Student: Which surface of the target does this nanobody cover?

Tutor: It covers a mostly helical face, with adjoining loops, on ClpS, the Clp protease adaptor, here from Bacteroidota. Hydrophobic and charged side chains lie side by side there.

Student: Here is the target sequence: MLYASSTDTDVLLEEDVDVSTGKPADLVVYNDDHNTFEWVMKTFEEILGHTSVQSEQLALMIHLNGKATVKSAAMAELRPKREALVDRGLSAVIEGR

And the starting nanobody: EVQLVESGGGVVQPGGSLRLSCAASGFILRYADMYWYRQAAGIERELIARIEFLDLTSYVDSVKGRFTISRDNSENTMYLQMNSLRAEDTGLYYCAKPDPSTPFGRELIWGQGTLVTVSS

Predicted complex (target, then binder):
């Protein structure tokens, strides 16, 4: 006997039930006066996996323009990275599109 | 390994000049914020000069106009030019920088110091 949907809830075969995995968002870091350029670069290398060139460019954009998008990905990917950046003392926010 | 080595200290008469050097290794100087501190006998170390990324400089009031911080990134060396020296400038002089390998980069890496004595 195939049960009613109550016992078979874990077989949702469609990919439309977890909107957080599919929507792109932006991880944005805002400038602050408390973090050195070196700390910001090292943080991007270690937390985001960026190259030294990418990290330098992003840190410079944050310093000169007040903010930069440091990564764009699905919300589920960005959440732990935002938390790690905040734990490092950076002003990181996820912004939707 | 990060190392900071000060040199150029010595004995000088009031009104004289000295140039201190901080030879740096183990990091790229142009990206660093760099500091000069001094310590007189019986007093806590005090920050006296700072040079930030992009060469923005700042000084405490007691040395403004007399001391100049600078750096030569091609030689990985920071300097403190000290002019119009006074007896109260006597002390140990240290270069320092934030250590980005520690949490928040709030801890400092220090040199061993170079002694400046201003006496008549």
């Amino acid at each position: 006997m195939l049960y009613a949907s109550s016992t078979d809830t874990d077989v949702l075969l469609e990919e439309d039930v977890d909107v957080s995995t599919g929507k792109p968002a932006d991880l944005v870091v805002y400038n602050d006066d408390h973090n050195t350029f070196e700390w910001v670069m090292k943080t991007f290398e270690e937390i985001l996996g960026h190259t030294s060139v990418q990290s330098e460019q992003l840190a410079l954009m944050i310093h000169l323009n007040g903010k930069a998008t440091v990564k764009s990905a699905a919300m589920a990917e960005l959440r732990p990275k935002r938390e790690a950046l905040v734990d490092r003392g950076l002003s990181a926010v996820i912004e939707g599109r | 390994e990060v190392q900071l080595v000060e040199s150029g200290g010595g004995v000088v008469q009031p009104g004289g000049s000295l140039r201190l050097s901080c030879a740096a290794s183990g990091f790229i100087l142009r990206y660093a914020d760099m500091y000069w501190y001094r310590q007189a006998a019986g007093i806590e170390r005090e920050l006296i000069a700072r040079i930030e990324f992009l060469d923005l400089t700042s000084y405490v009031d007691s040395v403004k106009g007399r001391f100049t911080i600078s750096r030569d990134n091609s030689e990985n060396t920071m300097y403190l030019q000290m002019n119009s020296l006074r007896a109260e400038d006597t002390g140990l002089y240290y270069c320092a920088k934030p250590d980005p390998s520690t949490p928040f980069g709030r801890e400092l890496i220090w040199g061993q110091g170079t002694l400046v004595t201003v006496s008549s």

How should I read the comparisons?

Tutor: The structures and the binding changes both come from a computational model, not from measurement. Each round compares one mutation with the working design, the best so far. Numbering is sequential along each chain rather than by an antibody scheme.

Student: We begin in the binder's CDR1, where A32 just grazes target E38. Might the A32->G variant be expected to bind more poorly?

Tutor: Yes, far poorer binding is expected. The model cannot place this variant reliably, so there are no contacts to interpret. Glycine may leave the loop too flexible. A32 stays.

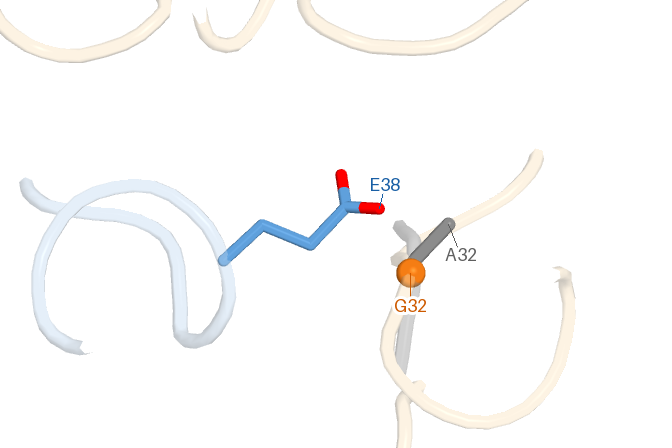
A32->G near target E38, with the old side chain gray, the new one orange and target residues blue. Dashes in these pictures mark polar contacts in a single prediction; the text goes by what most predictions agree on, which may be fewer bonds.

Student: Binder Y31 rests against target F37, M41 and E56, and hydrogen bonds to E56. Would you expect Y31->R to loosen the hold?

Tutor: No, the predicted hold is about the same. Arginine still lies against F37 and M41 and forms a salt bridge with E56, as does binder R30. Its long stem and charged tip probably stand in for tyrosine's ring and hydroxyl. The working design is unchanged.

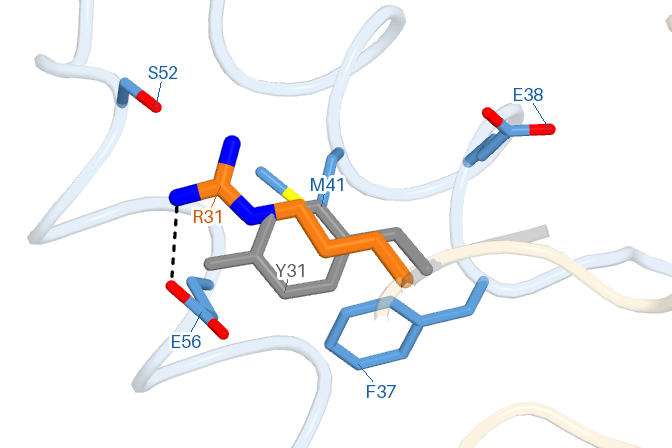
Y31->R with target F37, M41 and E56.

Student: In the binder's CDR3, G105 only brushes target W39. Evaluate G105->F: better binder, worse binder, or equivalent?

Tutor: Equivalent, by prediction. The ring meets target E38, W39 and K42, but binder P98 leaves target T36. The added contact may be offset by a shift in the loop, and G105 remains.

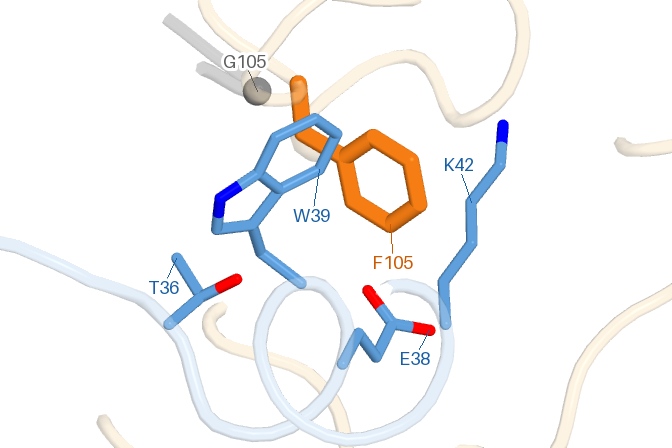
G105->F with target T36, E38, W39 and K42.

Student: Binder P100, also in CDR3, sits against target E38 and W39. Is binding preserved, improved, or reduced following P100->A?

Tutor: Preserved, in the model. Alanine keeps E38 but loses W39, which binder P103 picks up, while binder F104 moves toward target H34. The loop seems able to compensate for a smaller residue. Alanine is not adopted.

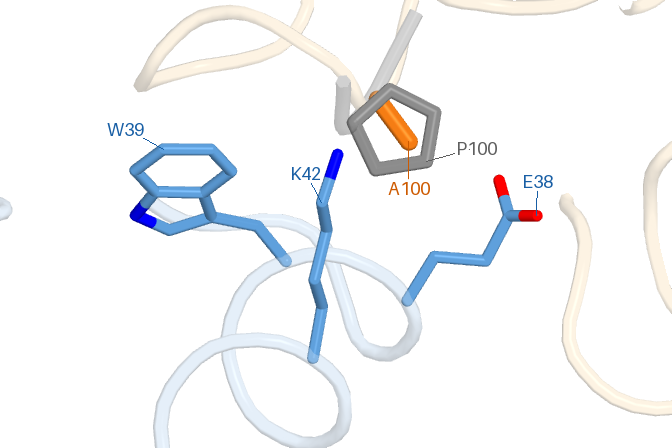
P100->A with target E38, W39 and K42.

Student: E52, in the binder's CDR2, has no consistent contact with the target. Tell me plainly whether E52->R helps or harms.

Tutor: It helps predicted binding. Arginine hydrogen bonds to the backbone of target D33, and binder F53 gains contact with target H63. A long, positive hydrogen bond donor plausibly suits this acidic spot on the target's loop better than glutamate does. R52 enters the working design.

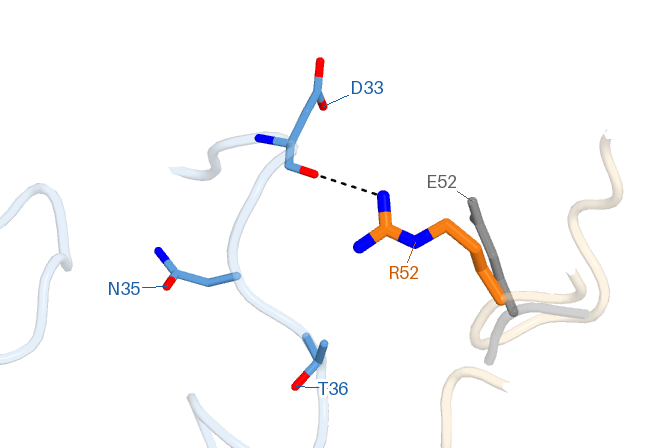
E52->R with target D33, N35 and T36.

Student: Back in CDR3, binder T102 skims target W39. Might T102->Y bind more poorly?

Tutor: Yes, poorer binding is expected. Tyrosine makes no more of W39 than threonine does. Its neighbors trade contacts, with binder P100 leaving target E38 and binder F104 leaving target R88, and binder R52 loses its hydrogen bond. The ring probably displaces the loop for little return, so T102 stays.

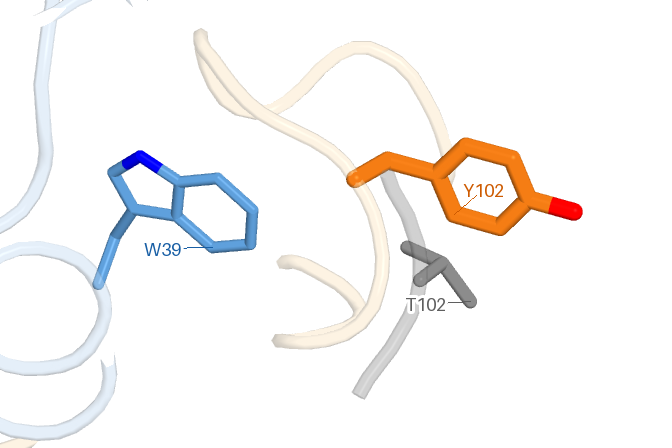
T102->Y beside target W39.

Student: Next door, binder S101 has only glancing contact with target K42. Would you expect S101->V to loosen the hold?

Tutor: Yes, the predicted hold loosens greatly. Valine also just grazes K42, and binder R52 loses its bond to target D33. Those contacts hardly explain so large a drop; perhaps the loop's shape depends on a small polar residue. Serine is retained.

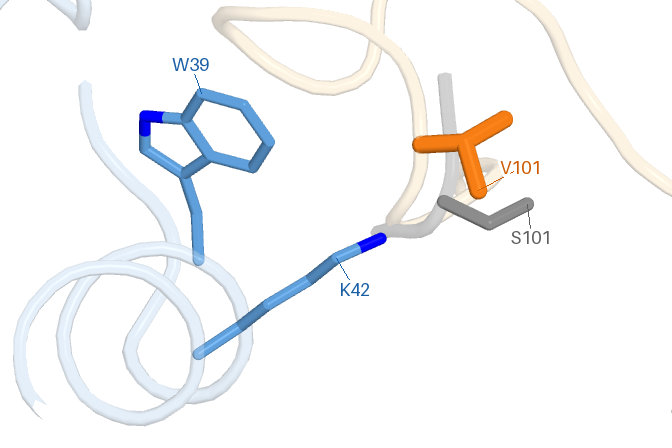
S101->V with target W39 and K42.

Student: Binder F53, in CDR2, nestles against target F37, L60 and H63. Is F53->M better, worse, or equivalent?

Tutor: Equivalent, as modelled. Methionine keeps F37 and H63 while giving up L60. A flexible hydrophobic chain apparently covers enough of this largely nonpolar patch, but without a gain, F53 stays.

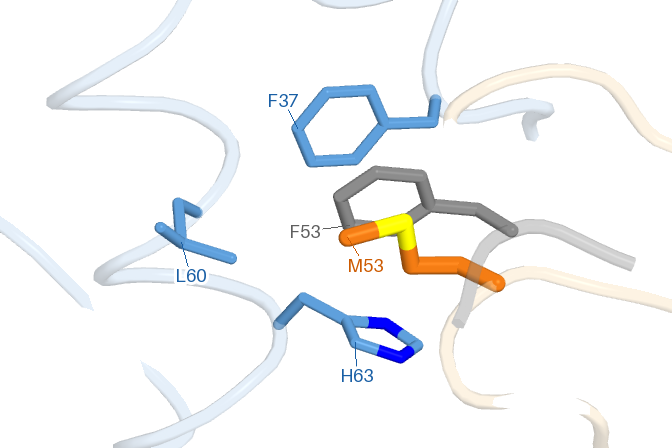
F53->M with target F37, L60 and H63.

Student: Binder P98, early in CDR3, leans on target T36. Is binding preserved, improved, or reduced following P98->L?

Tutor: Reduced, the model predicts. Leucine still meets T36, but despite some gains elsewhere, binder R52, F53 and F104 lose target D33, H63 and R88, respectively. Proline's rigidity may help set how the nanobody sits, and it is kept.

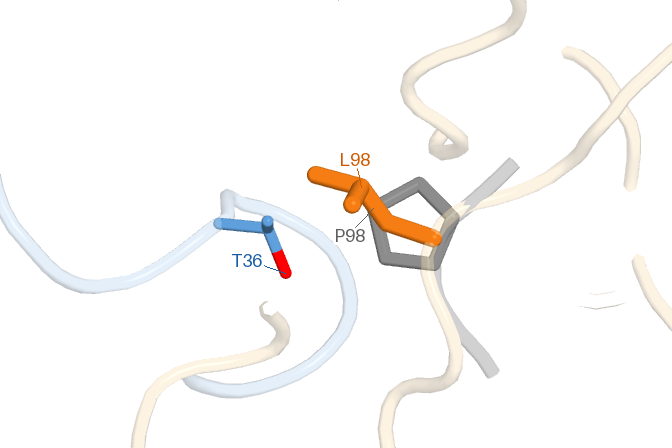
P98->L beside target T36.

Student: In the working design, P100 now rests on target E38. Does P100->R help or harm?

Tutor: It harms predicted binding severely. Arginine contacts target E38 and K42 and even forms a salt bridge with target E45, while binder F104 loses target R88. Fitting a long, positive side chain beside K42 may cost more than the bridge returns. The mutation is dropped.

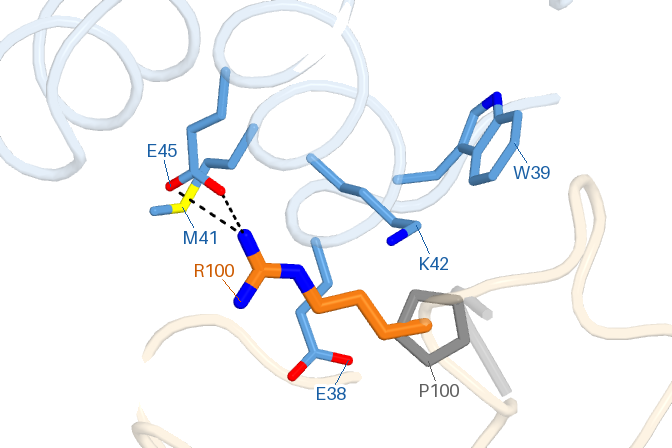
P100->R with target E38, K42 and E45.

Student: Farther along CDR3, binder F104 lies against target R88. Might F104->V bind more poorly?

Tutor: Yes, that is the prediction. Valine loses R88 and settles against target H34 and N35. It is probably too short to reach across the way phenylalanine does. F104 stays.

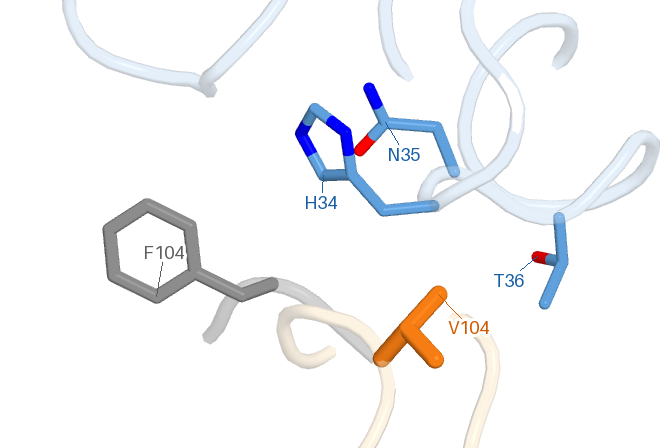
F104->V with target H34, N35 and T36, the old binder laid onto the new pose.

Student: Return to binder Y31, with its ring on target F37, M41 and E56 and its hydrogen bond to E56. Would you expect Y31->L to loosen the hold?

Tutor: No, it is predicted to tighten it. Leucine touches the same residues without the hydrogen bond, and binder R30 forms a salt bridge with E56. That bridge also appears in variants that fare worse, so leucine's hydrophobic fit against F37 and M41 likely matters. L31 joins R52 in the working design.

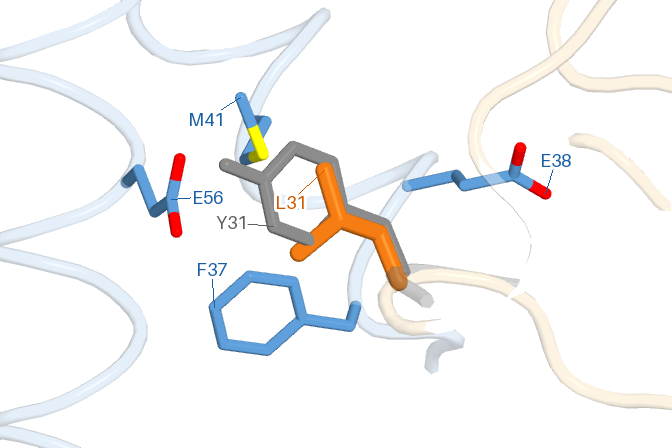
Y31->L with target F37, E38, M41 and E56.

Student: Binder F104 still contacts target R88. Evaluate F104->G: better, worse, or equivalent?

Tutor: A worse binder, by prediction. Glycine only skims target H34, N35 and W39, and the losses spread: binder R52, L54 and P100 let go of target D33, H63 and E38, respectively. Removing the side chain probably unseats the loop, so F104 is kept.

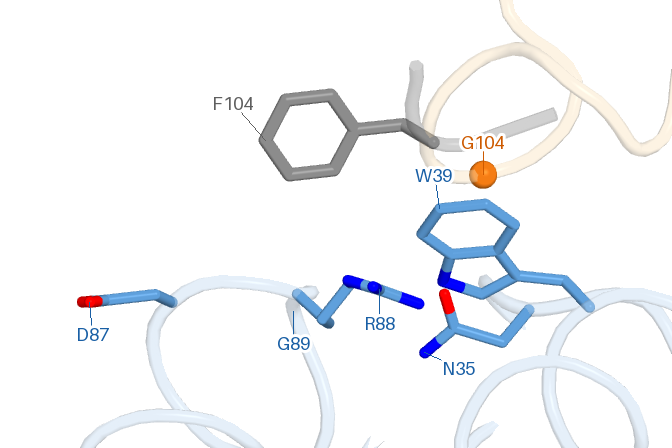
F104->G with target N35, W39 and R88.

Student: With that same contact to target R88 at stake, is binding preserved, improved, or reduced following F104->L?

Tutor: Preserved, in the model. Leucine keeps R88, and the other contacts hold. Taken with valine and glycine, this suggests the position needs hydrophobic reach more than aromaticity. The working design still carries phenylalanine.

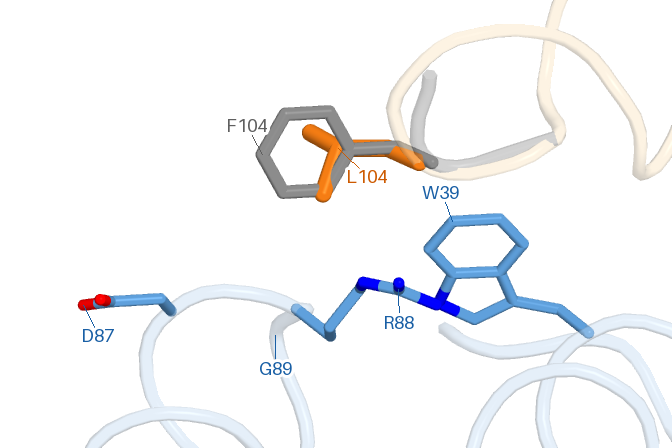
F104->L with target W39, D87, R88 and G89.

Student: In CDR2, binder L54 now sits against target H63. Tell me plainly whether L54->Y helps or harms.

Tutor: It harms computed binding. Tyrosine finds no lasting contact, and binder R52 loses its hydrogen bond, although the backbone of binder P100 gains one to target K42. The larger ring may not fit beside H63. L54 stays.

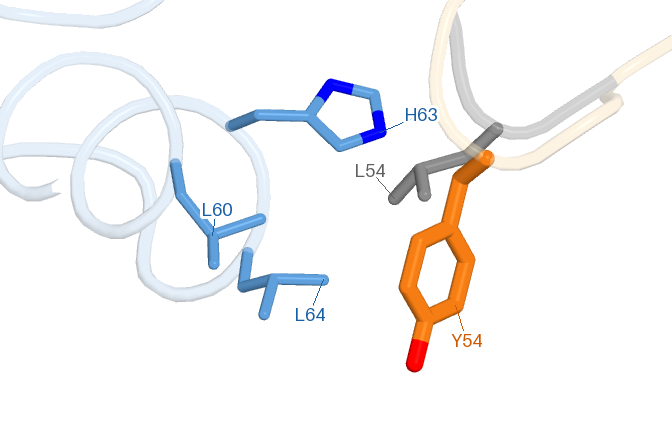
L54->Y with target L60, H63 and L64.

Student: Binder P100 continues to rest on target E38. Might the P100->L variant bind more poorly?

Tutor: No; it is expected to bind better. Leucine spans target E38, W39 and K42, and binder A32 closes onto E38, though binder L54 and P98 lose their contacts. Leucine plausibly fits against the tryptophan ring and the nonpolar stems of the charged residues. L100 is carried forward.

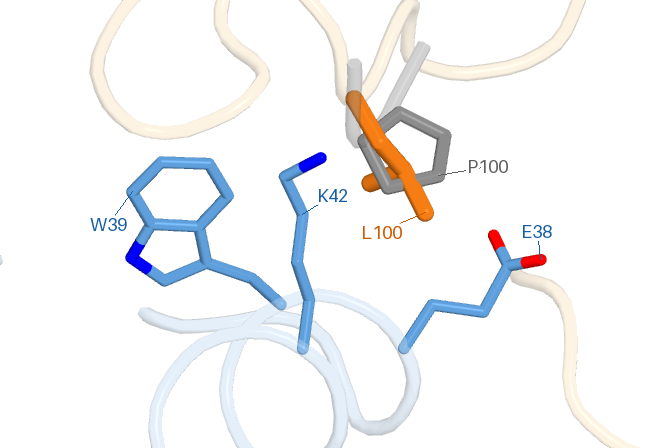
P100->L with target E38, W39 and K42.

Student: In this working design, R52 only brushes target D33, N35 and T36. Would you expect R52->F to loosen the hold?

Tutor: Yes, the modelled hold loosens. Phenylalanine makes no consistent contact. Even lightly engaged, arginine may offer this polar, acidic loop an attraction that neither a nonpolar ring nor glutamate can. R52 remains.

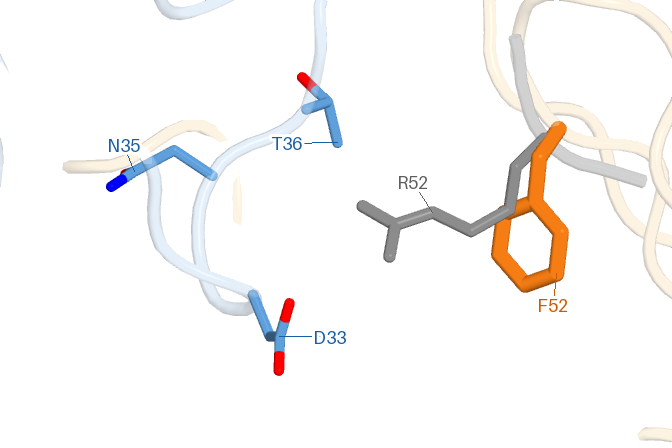
R52->F with target D33, N35 and T36.

Student: Binder L100 covers target E38, W39 and K42. Is L100->F better, worse, or equivalent?

Tutor: Far worse, the model predicts. Phenylalanine keeps those contacts and adds target T36, so contacts alone don't explain the fall. A broad, rigid ring may crowd a space that accommodates leucine. L100 stays.

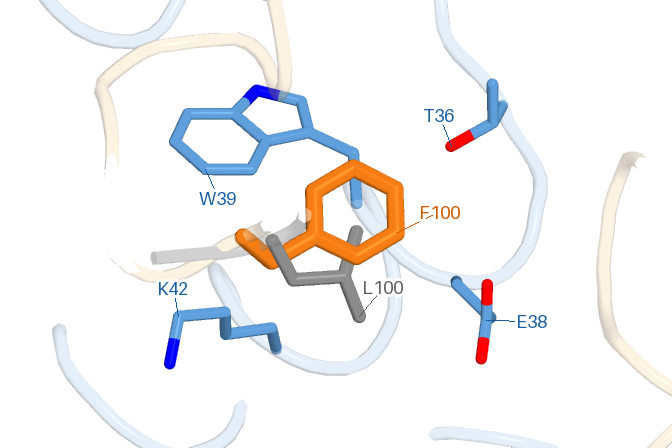
L100->F with target T36, E38, W39 and K42.

Student: Starting again from leucine on target E38, W39 and K42, is binding preserved, improved, or reduced following L100->Y?

Tutor: Greatly reduced, by prediction. No dependable bound arrangement emerges, so the cause is uncertain, though it fits the idea that aromatic rings are too bulky here. Leucine is kept.

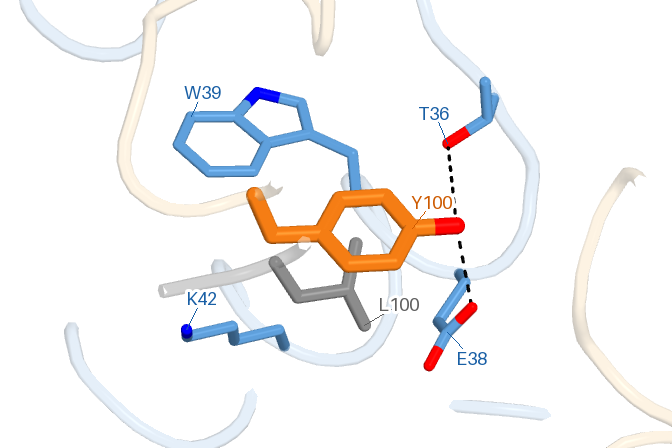
L100->Y with target T36, E38, W39 and K42.

Student: Which design comes out best overall?

Tutor: The one carrying E52->R, Y31->L and P100->L. Its predicted binding is far better than the starting design's, and its interface is modelled with moderate confidence.

Its sequence is: EVQLVESGGGVVQPGGSLRLSCAASGFILRLADMYWYRQAAGIERELIARIRFLDLTSYVDSVKGRFTISRDNSENTMYLQMNSLRAEDTGLYYCAKPDLSTPFGRELIWGQGTLVTVSS

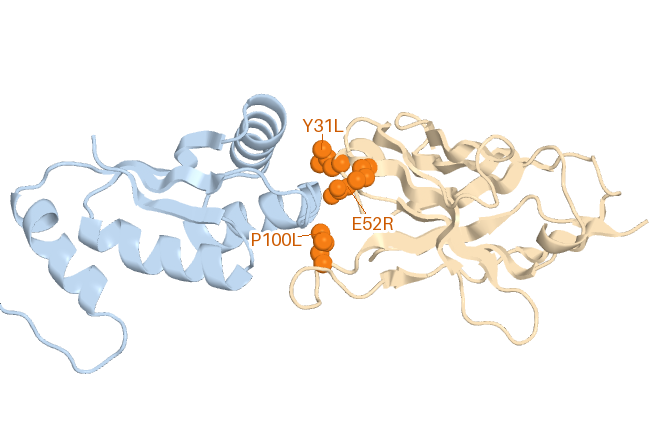
The whole final complex, target pale blue and binder pale orange, with side chains that differ from the start as orange spheres.

Student: So what does this target want from a binder?

Tutor: The predictions favor hydrophobic side chains of well-matched size on its helices. Binder L31 covers target F37 and M41, and binder F53 covers target F37, L60 and H63, with methionine a comparable substitute. Binder position 100, facing target E38, W39 and K42, does best with leucine. Binder position 104 needs the reach of phenylalanine or leucine toward target R88.

Around those, the predictions favor positive residues near the target's acidic ones. Binder R52 lies near target D33, while binder R30 and K97 form salt bridges with target E56 and E38, though no round tests those bridges directly.

In the binder, they disfavor aromatic rings at 52, 54, 100 and 102, arginine at 100, and valine or glycine at 104. They also argue for keeping A32, P98 and S101, which may shape the loops. An added contact, even a salt bridge, seems to help only when the side chain making it fits.